Design review of a nanobody against a Leptonema illini DUF5615 protein

The target is the DUF5615 domain-containing protein from Leptonema illini: MKLLLDSCIGRSAVHYLRSKGLEVVWAVEWGRDPGDKEMLRYAFENDAVLVTLDKDFGELAIVYGVLHAGIIRLTGIKSSEQGPFCKRILEKHPVDLKNRAIITASPDRIRIRLPED

The starting nanobody, numbered sequentially and not by an antibody scheme: QVQLVESGGGLVQAGGSLRLSCAASGISSLYTVLAWYRQDPGKQRALVARILANGRTKYDDSVKGRFTISRDNAKNTVHLQMNSLKPEDTAVYYCNAFDVFDKKEYWGQGTQVTVSS

Backbone model:
Amino acid sequence: MKLLLDSCIGRSAVHYLRSKGLEVVWAVEWGRDPGDKEMLRYAFENDAVLVTLDKDFGELAIVYGVLHAGIIRLTGIKSSEQGPFCKRILEKHPVDLKNRAIITASPDRIRIRLPED
Amino acid sequence: QVQLVESGGGLVQAGGSLRLSCAASGISSLYTVLAWYRQDPGKQRALVARILANGRTKYDDSVKGRFTISRDNAKNTVHLQMNSLKPEDTAVYYCNAFDVFDKKEYWGQGTQVTVSS
Repeated sequence: MKLLLDSCIGRSAVHYLRSKGLEVVWAVEWGRDPGDKEMLRYAFENDAVLVTLDKDFGELAIVYGVLHAGIIRLTGIKSSEQGPFCKRILEKHPVDLKNRAIITASPDRIRIRLPED
Repeated sequence: QVQLVESGGGLVQAGGSLRLSCAASGISSLYTVLAWYRQDPGKQRALVARILANGRTKYDDSVKGRFTISRDNAKNTVHLQMNSLKPEDTAVYYCNAFDVFDKKEYWGQGTQVTVSS
């Protein structure tokens, strides 16, 4: 499973996920701010689950129907826990992500939203 | 540059069917909203149907159950299947494309649909 990690996701999460054998593309390593358009395009074209702290990606997918390959939004999760938390979501919800779900996760709860239609 | 090329209009008897087609080029199917509008003489263009990149649709109430909008993202085409046509459906029909990120709207040249009694 391939992941695209937003610039706001910490280095410790990148190292953790790579150490577990996941293919991780981290936007910081691109050397520039790609913006939402390029992030979503890359995610869809490369079949990569987008991991972010920002609600805007999910809104683009839900309101405007922009194509993607699944979105995990982490909220209220400290940087040292972002990697382990993300991996648990990938393990527990692989079918939802394959169906292009938007998963919002905090320490207390996980919410799963599929595109309306 | 963005081009929208419409086809499929013409003259048809009431109760008949037409299929409108529009080929879009120079714009990405990943984040484009595609639509059909109609224009009556002396009036502003009105939405007939629109389809998001993810396939979610919306129809004007007057065409629900009779018209079906569809898109092919690989070919970047949008179609309007028009069934059970009425004289009131007579209008110029326009293909429309909206780029969600750039907030730019593009129009085709229009195709005439004429429904005779």

All structures and outcomes here are computed predictions, and none has been checked by experiment.

The first candidate changes Leu52 to Tyr in the binder's CDR2, and the mutation is predicted to be neutral. Tyrosine lies against target Tyr64 and Gly65 just as leucine does. Elsewhere, binder Val100 gains contact with target Val66, while binder Asp102 loses its salt bridge to target Lys37. The starting design remains the template, the sequence on which further mutations are made.

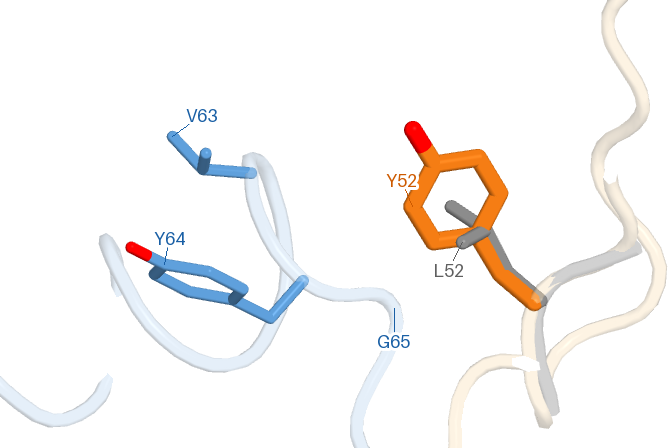
Leu52 to Tyr, with the old side chain in gray, the new one in orange, and target Val63, Tyr64 and Gly65 in blue. In every panel, a dashed line is a polar contact in that particular model; the text follows the consensus of the predictions, so the two can differ.

With Val100 to Arg and Phe101 to Tyr together in CDR3, computed binding goes down sharply. In the template, Val100 rests on target Tyr64, and Phe101 sits among target Asp36, Lys37, Leu60 and Val66. The mutant cannot be placed reliably on the target. A charge and a hydroxyl may suit this partly nonpolar surface poorly, but their effects cannot be separated.

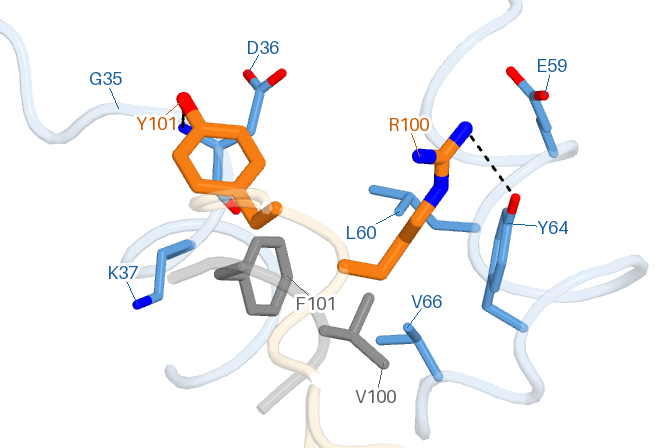
Phe101 to Tyr and Val100 to Arg, near target Asp36, Lys37, Leu60 and Tyr64.

Phe101 to Gly, on its own, ranks worse. Glycine only grazes target Lys37, and the ring's packing is gone. Binder Tyr31 picks up contacts with target Arg41 and the Lys37 backbone, but binder Leu30 loses its backbone hydrogen bond to target Leu67. Position 101 appears to need a side chain that fills the space between the target's helices.

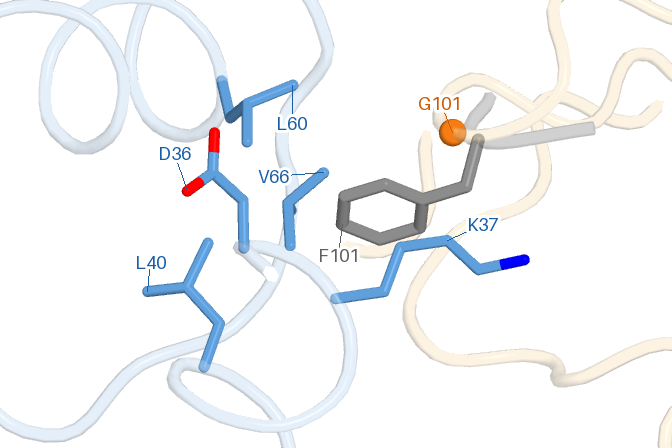
Phe101 to Gly, among target Asp36, Lys37, Leu40, Leu60 and Val66.

Changing Leu52 to Gly and Ala53 to Gly leaves the ranking about level. CDR2 gives up most of its packing on target Tyr64, along with alanine's contact with target Leu67, and binder Phe101 leaves target Val66. In exchange, Gly53 forms a backbone hydrogen bond with target Gly65, and binder Tyr31, Val33 and Arg50 reach target Leu40, Tyr64 and Val63, respectively. The gains plausibly offset the losses, and the template is unchanged.

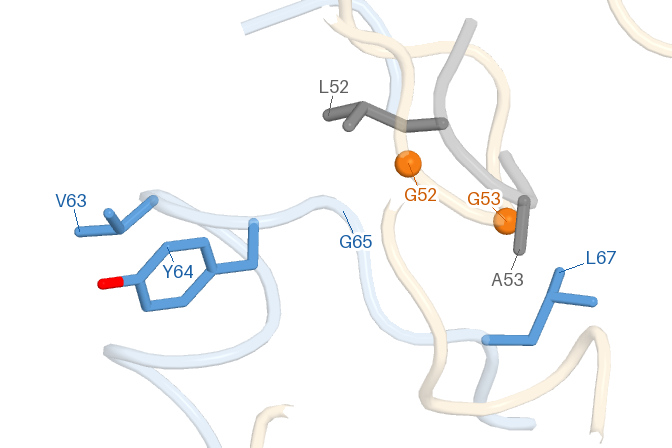
Ala53 to Gly and Leu52 to Gly, beside target Val63, Tyr64, Gly65 and Leu67.

The pairing of Arg56 to Tyr with Val100 to Trp is predicted to be strongly deleterious. No dependable binding geometry emerges. Tyrosine may be unable to replace arginine's hydrogen bonds to the backbone of target Ile62 and Val63, or tryptophan may be too bulky where valine meets target Tyr64.

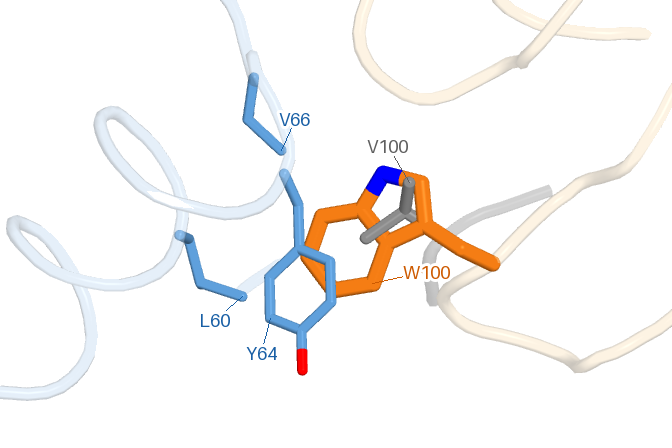
Val100 to Trp, with target Leu60, Tyr64 and Val66.

Next comes Tyr31 to Trp in CDR1, and the modelled interface improves. Tryptophan keeps tyrosine's contacts with target Lys37 and Val66 and extends to Arg41, although binder Phe101 loses touch with Val66. The broader ring probably covers more of the hydrocarbon stems of the lysine and arginine, which offer packing surface despite their charged tips. Trp31 enters the template.

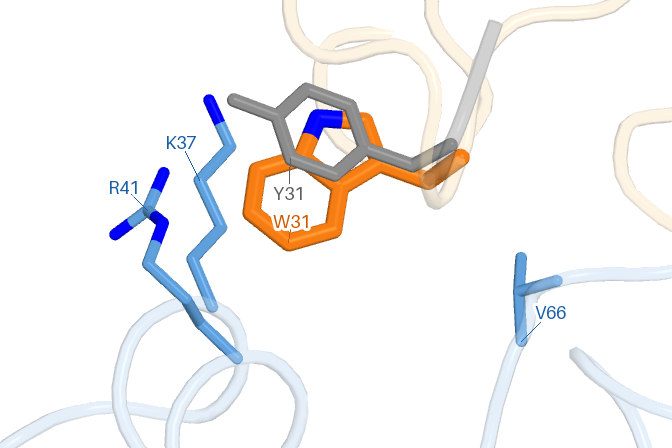
Tyr31 to Trp, with target Lys37, Arg41 and Val66.

Phe98 to Tyr makes no appreciable difference in silico. This CDR3 phenylalanine only brushes target Tyr64, and tyrosine holds no consistent contact, so the added hydroxyl seems to find no partner. The template keeps Phe98.

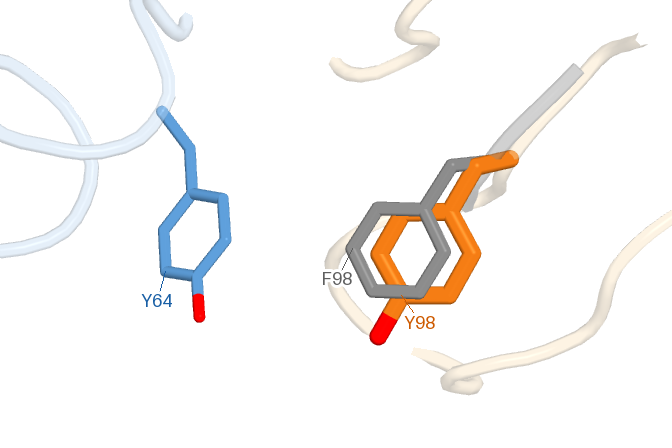
Phe98 to Tyr, shown with target Tyr64.

A candidate combining Leu52 to Gly and Phe101 to Ala ranks far worse. It removes side chains that cover target Tyr64 and Gly65 from CDR2 and target Asp36, Lys37, Leu40 and Leu60 from CDR3, and its placement becomes uncertain. Since Gly52 is tolerated alongside Gly53, whereas Gly101 is costly alone, the missing ring is the likelier cause, though the two truncations may compound each other.

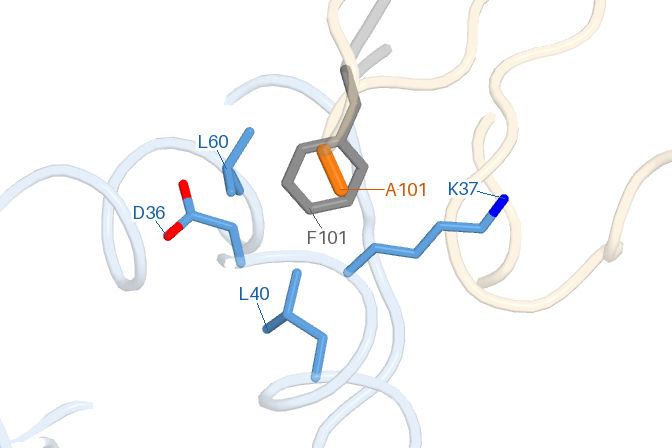
Phe101 to Ala, among target Asp36, Lys37, Leu40 and Leu60.

When Leu30 to Ile is combined with Val100 to Ala, computed binding goes up. Isoleucine retains the packing on target Arg41, Phe44 and Leu67 and the backbone hydrogen bond to Leu67, and it also reaches target Leu40. Alanine still meets target Tyr64, now joined by binder Lys103. Either the different branching at 30 or the smaller size at 100 could be responsible. Both mutations are carried forward.

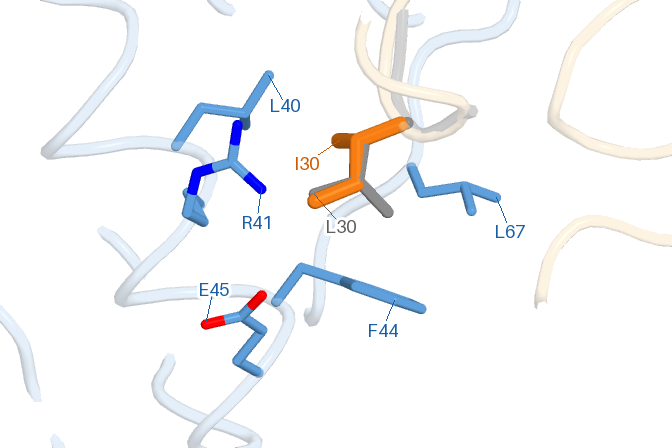
Leu30 to Ile, beside target Leu40, Arg41, Phe44 and Leu67.

Ser29 to Arg with Asp99 to Tyr underperforms this template by a wide margin in silico. Position 29 merely trades a glancing contact with target Leu67 for one with Phe44. Tyr99 replaces aspartate's salt bridge to target Lys37 with a hydrogen bond, binder Asp102 loses its own bridge to that lysine, and binder Ile30 slips off target Leu40. Lost charge pairing is a reasonable explanation, perhaps aggravated by adding arginine near a basic helix face.

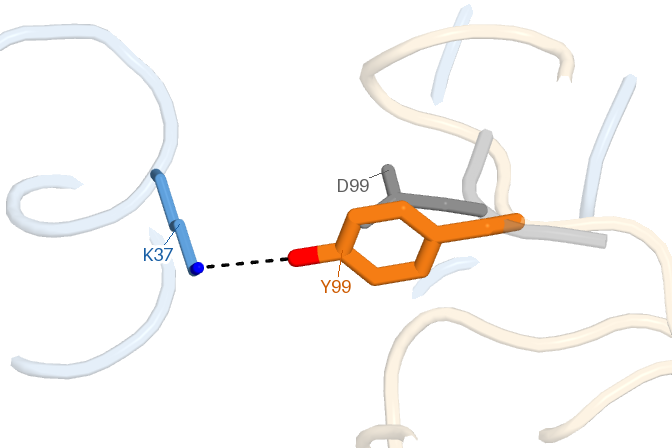
Asp99 to Tyr, shown with target Lys37.

On changing Trp31 to Gln and Arg56 to Met, the modelled interface deteriorates severely. Glutamine keeps contact with target Lys37 but not Arg41 or Val66. Methionine only skims target Pro115, whereas the template's arginine bonds to the backbone of target Ile62 and pairs with Glu116. Binder Asp99 also loses its salt bridge, and Ile30 its contact with target Leu40. Both mutations remove interactions, so both may contribute.

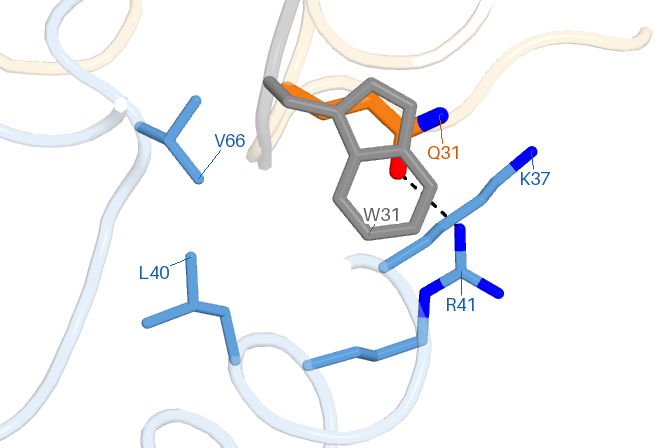
Trp31 to Gln, with target Lys37, Leu40, Arg41 and Val66.

Asn54 to Ser together with Lys103 to Ile is predicted to be highly deleterious. Serine preserves asparagine's packing and backbone hydrogen bond with target Gly65. Isoleucine gives up lysine's contact with target Tyr64, although binder Val33 now touches that ring. These modest shifts do not explain so large a drop.

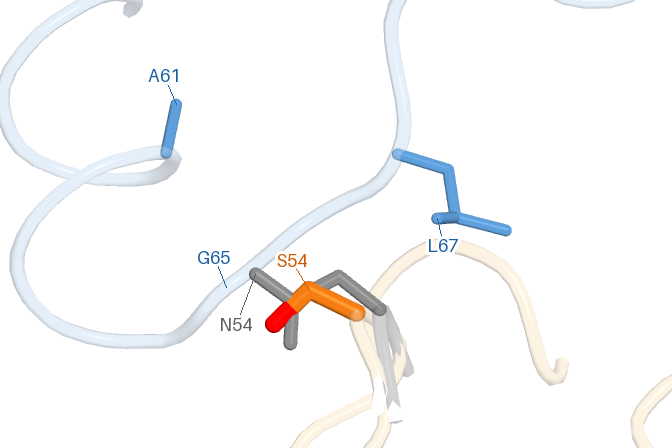
Asn54 to Ser, near target Ala61, Gly65 and Leu67.

Reverting Ile30 to Leu while changing Leu52 to Ile ranks much worse. Position 30 no longer reaches target Leu40. Ile52 has the same partners as leucine, target Tyr64 and Gly65, but binder Asn54 stops packing against Gly65. Isoleucine branches next to the backbone and might disturb CDR2, though the reversion could also account for the decline.

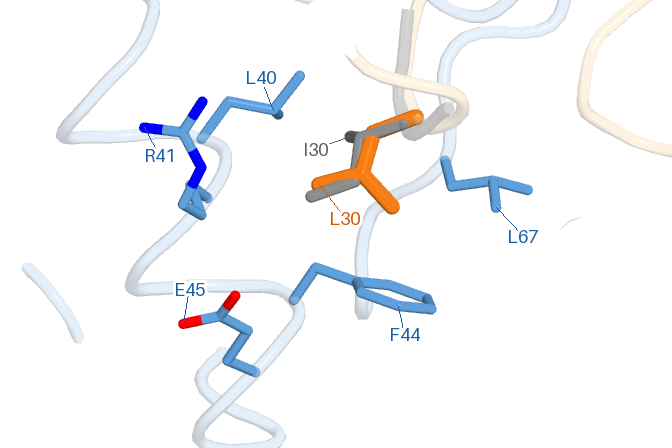
Ile30 to Leu, beside target Leu40, Arg41, Phe44 and Leu67.

Leu52 to Ile is then paired with Asp102 to Glu, and computed binding falls steeply. Ile52 again keeps leucine's contacts, and glutamate maintains the salt bridge to target Lys37 while adding packing against it. Only the contact between binder Ile30 and target Leu40 disappears, which seems little for such a fall. Ile52 is suspect because this candidate and the previous one share it, but it is not tested alone.

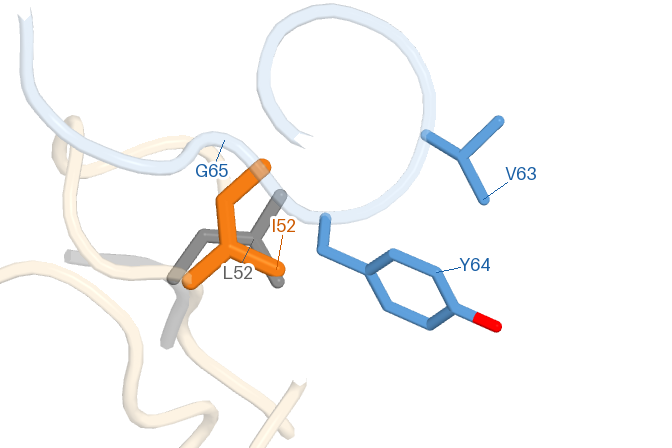
Leu52 to Ile, with target Val63, Tyr64 and Gly65.

The candidate carrying Ala53 to Pro and Phe101 to Leu outperforms the template in silico. Where alanine touches only target Leu67, proline lies along Gly65, Val66 and Leu67, and its ring may also stiffen CDR2. Leucine keeps phenylalanine's contacts with target Asp36, Lys37, Leu40 and Leu60, so an aromatic ring appears unnecessary there. Binder Trp31 takes over from Ile30 against target Leu40, and binder Lys103 leaves target Tyr64. Both mutations are adopted, and neither can be credited separately.

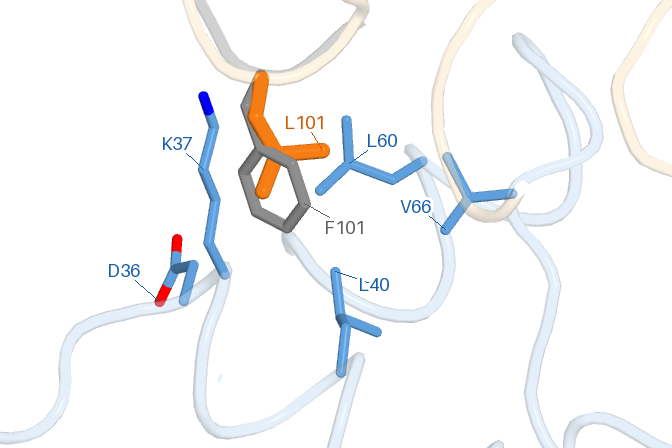
Phe101 to Leu, among target Asp36, Lys37, Leu40, Leu60 and Val66.

With Trp31 to Asp, the modelled interface deteriorates greatly. Tryptophan spans target Lys37, Leu40, Arg41 and Val66, while aspartate touches only Val66 and forms no salt bridge with either basic residue. A new contact between binder Leu101 and target Val66 does not compensate. This site seems to reward broad packing more than opposite charge, and Trp31 stays.

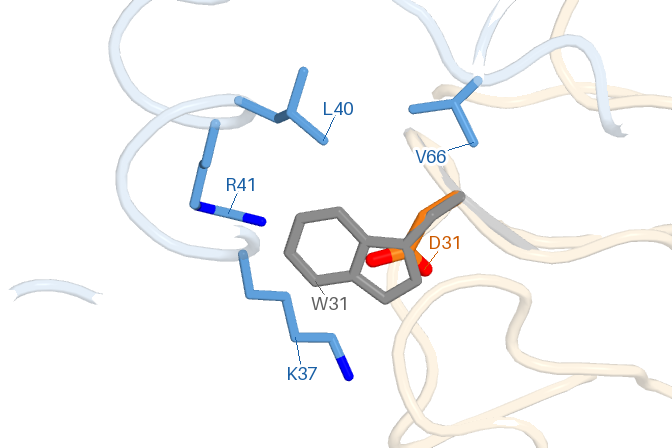
Trp31 to Asp, with target Lys37, Leu40, Arg41 and Val66.

The best design overall carries Leu30 to Ile, Tyr31 to Trp, Ala53 to Pro, Val100 to Ala and Phe101 to Leu. It ranks far better than the starting nanobody, and its interface is predicted with confidence.

Its sequence is: QVQLVESGGGLVQAGGSLRLSCAASGISSIWTVLAWYRQDPGKQRALVARILPNGRTKYDDSVKGRFTISRDNAKNTVHLQMNSLKPEDTAVYYCNAFDALDKKEYWGQGTQVTVSS

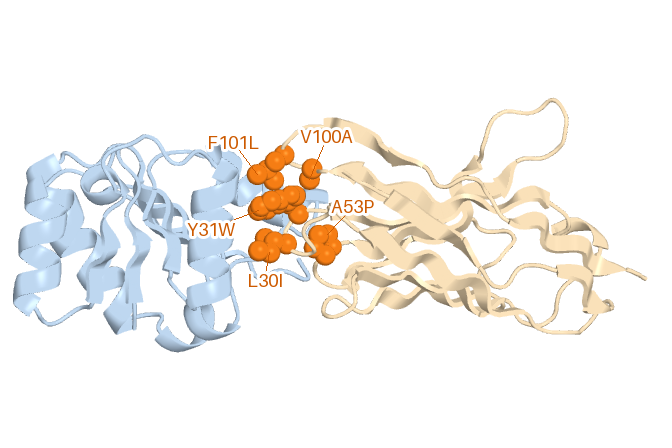
The final complex, with the target in pale blue, the binder in pale orange and the side chains that differ from the start as orange spheres.

The predictions favor a binder that covers the target's helix from Asp36 to Phe44 and its stretch from Leu60 to Leu67 with well-fitted nonpolar side chains. The clearest evidence, from single mutations, supports a broad aromatic at binder position 31, with tryptophan the best tried, and a substantial side chain at 101, where phenylalanine or, in a paired change, leucine serves. Ile30, Pro53 and a small Ala100 are also favored, though only as members of pairs. Around this packing, the preferred model has backbone hydrogen bonds from binder positions 30 and 54 to target Leu67 and Gly65, and salt bridges from binder Asp99 and Asp102 to target Lys37.

The predictions disfavor smaller polar residues at binder position 31 and truncation at 101. With less certainty, they argue against bulky residues at 100, isoleucine at 52, and replacing Arg56 or Asp99. Even conservative swaps that preserve most contacts can accompany a large fall in computed binding, so each is worth evaluating on its own.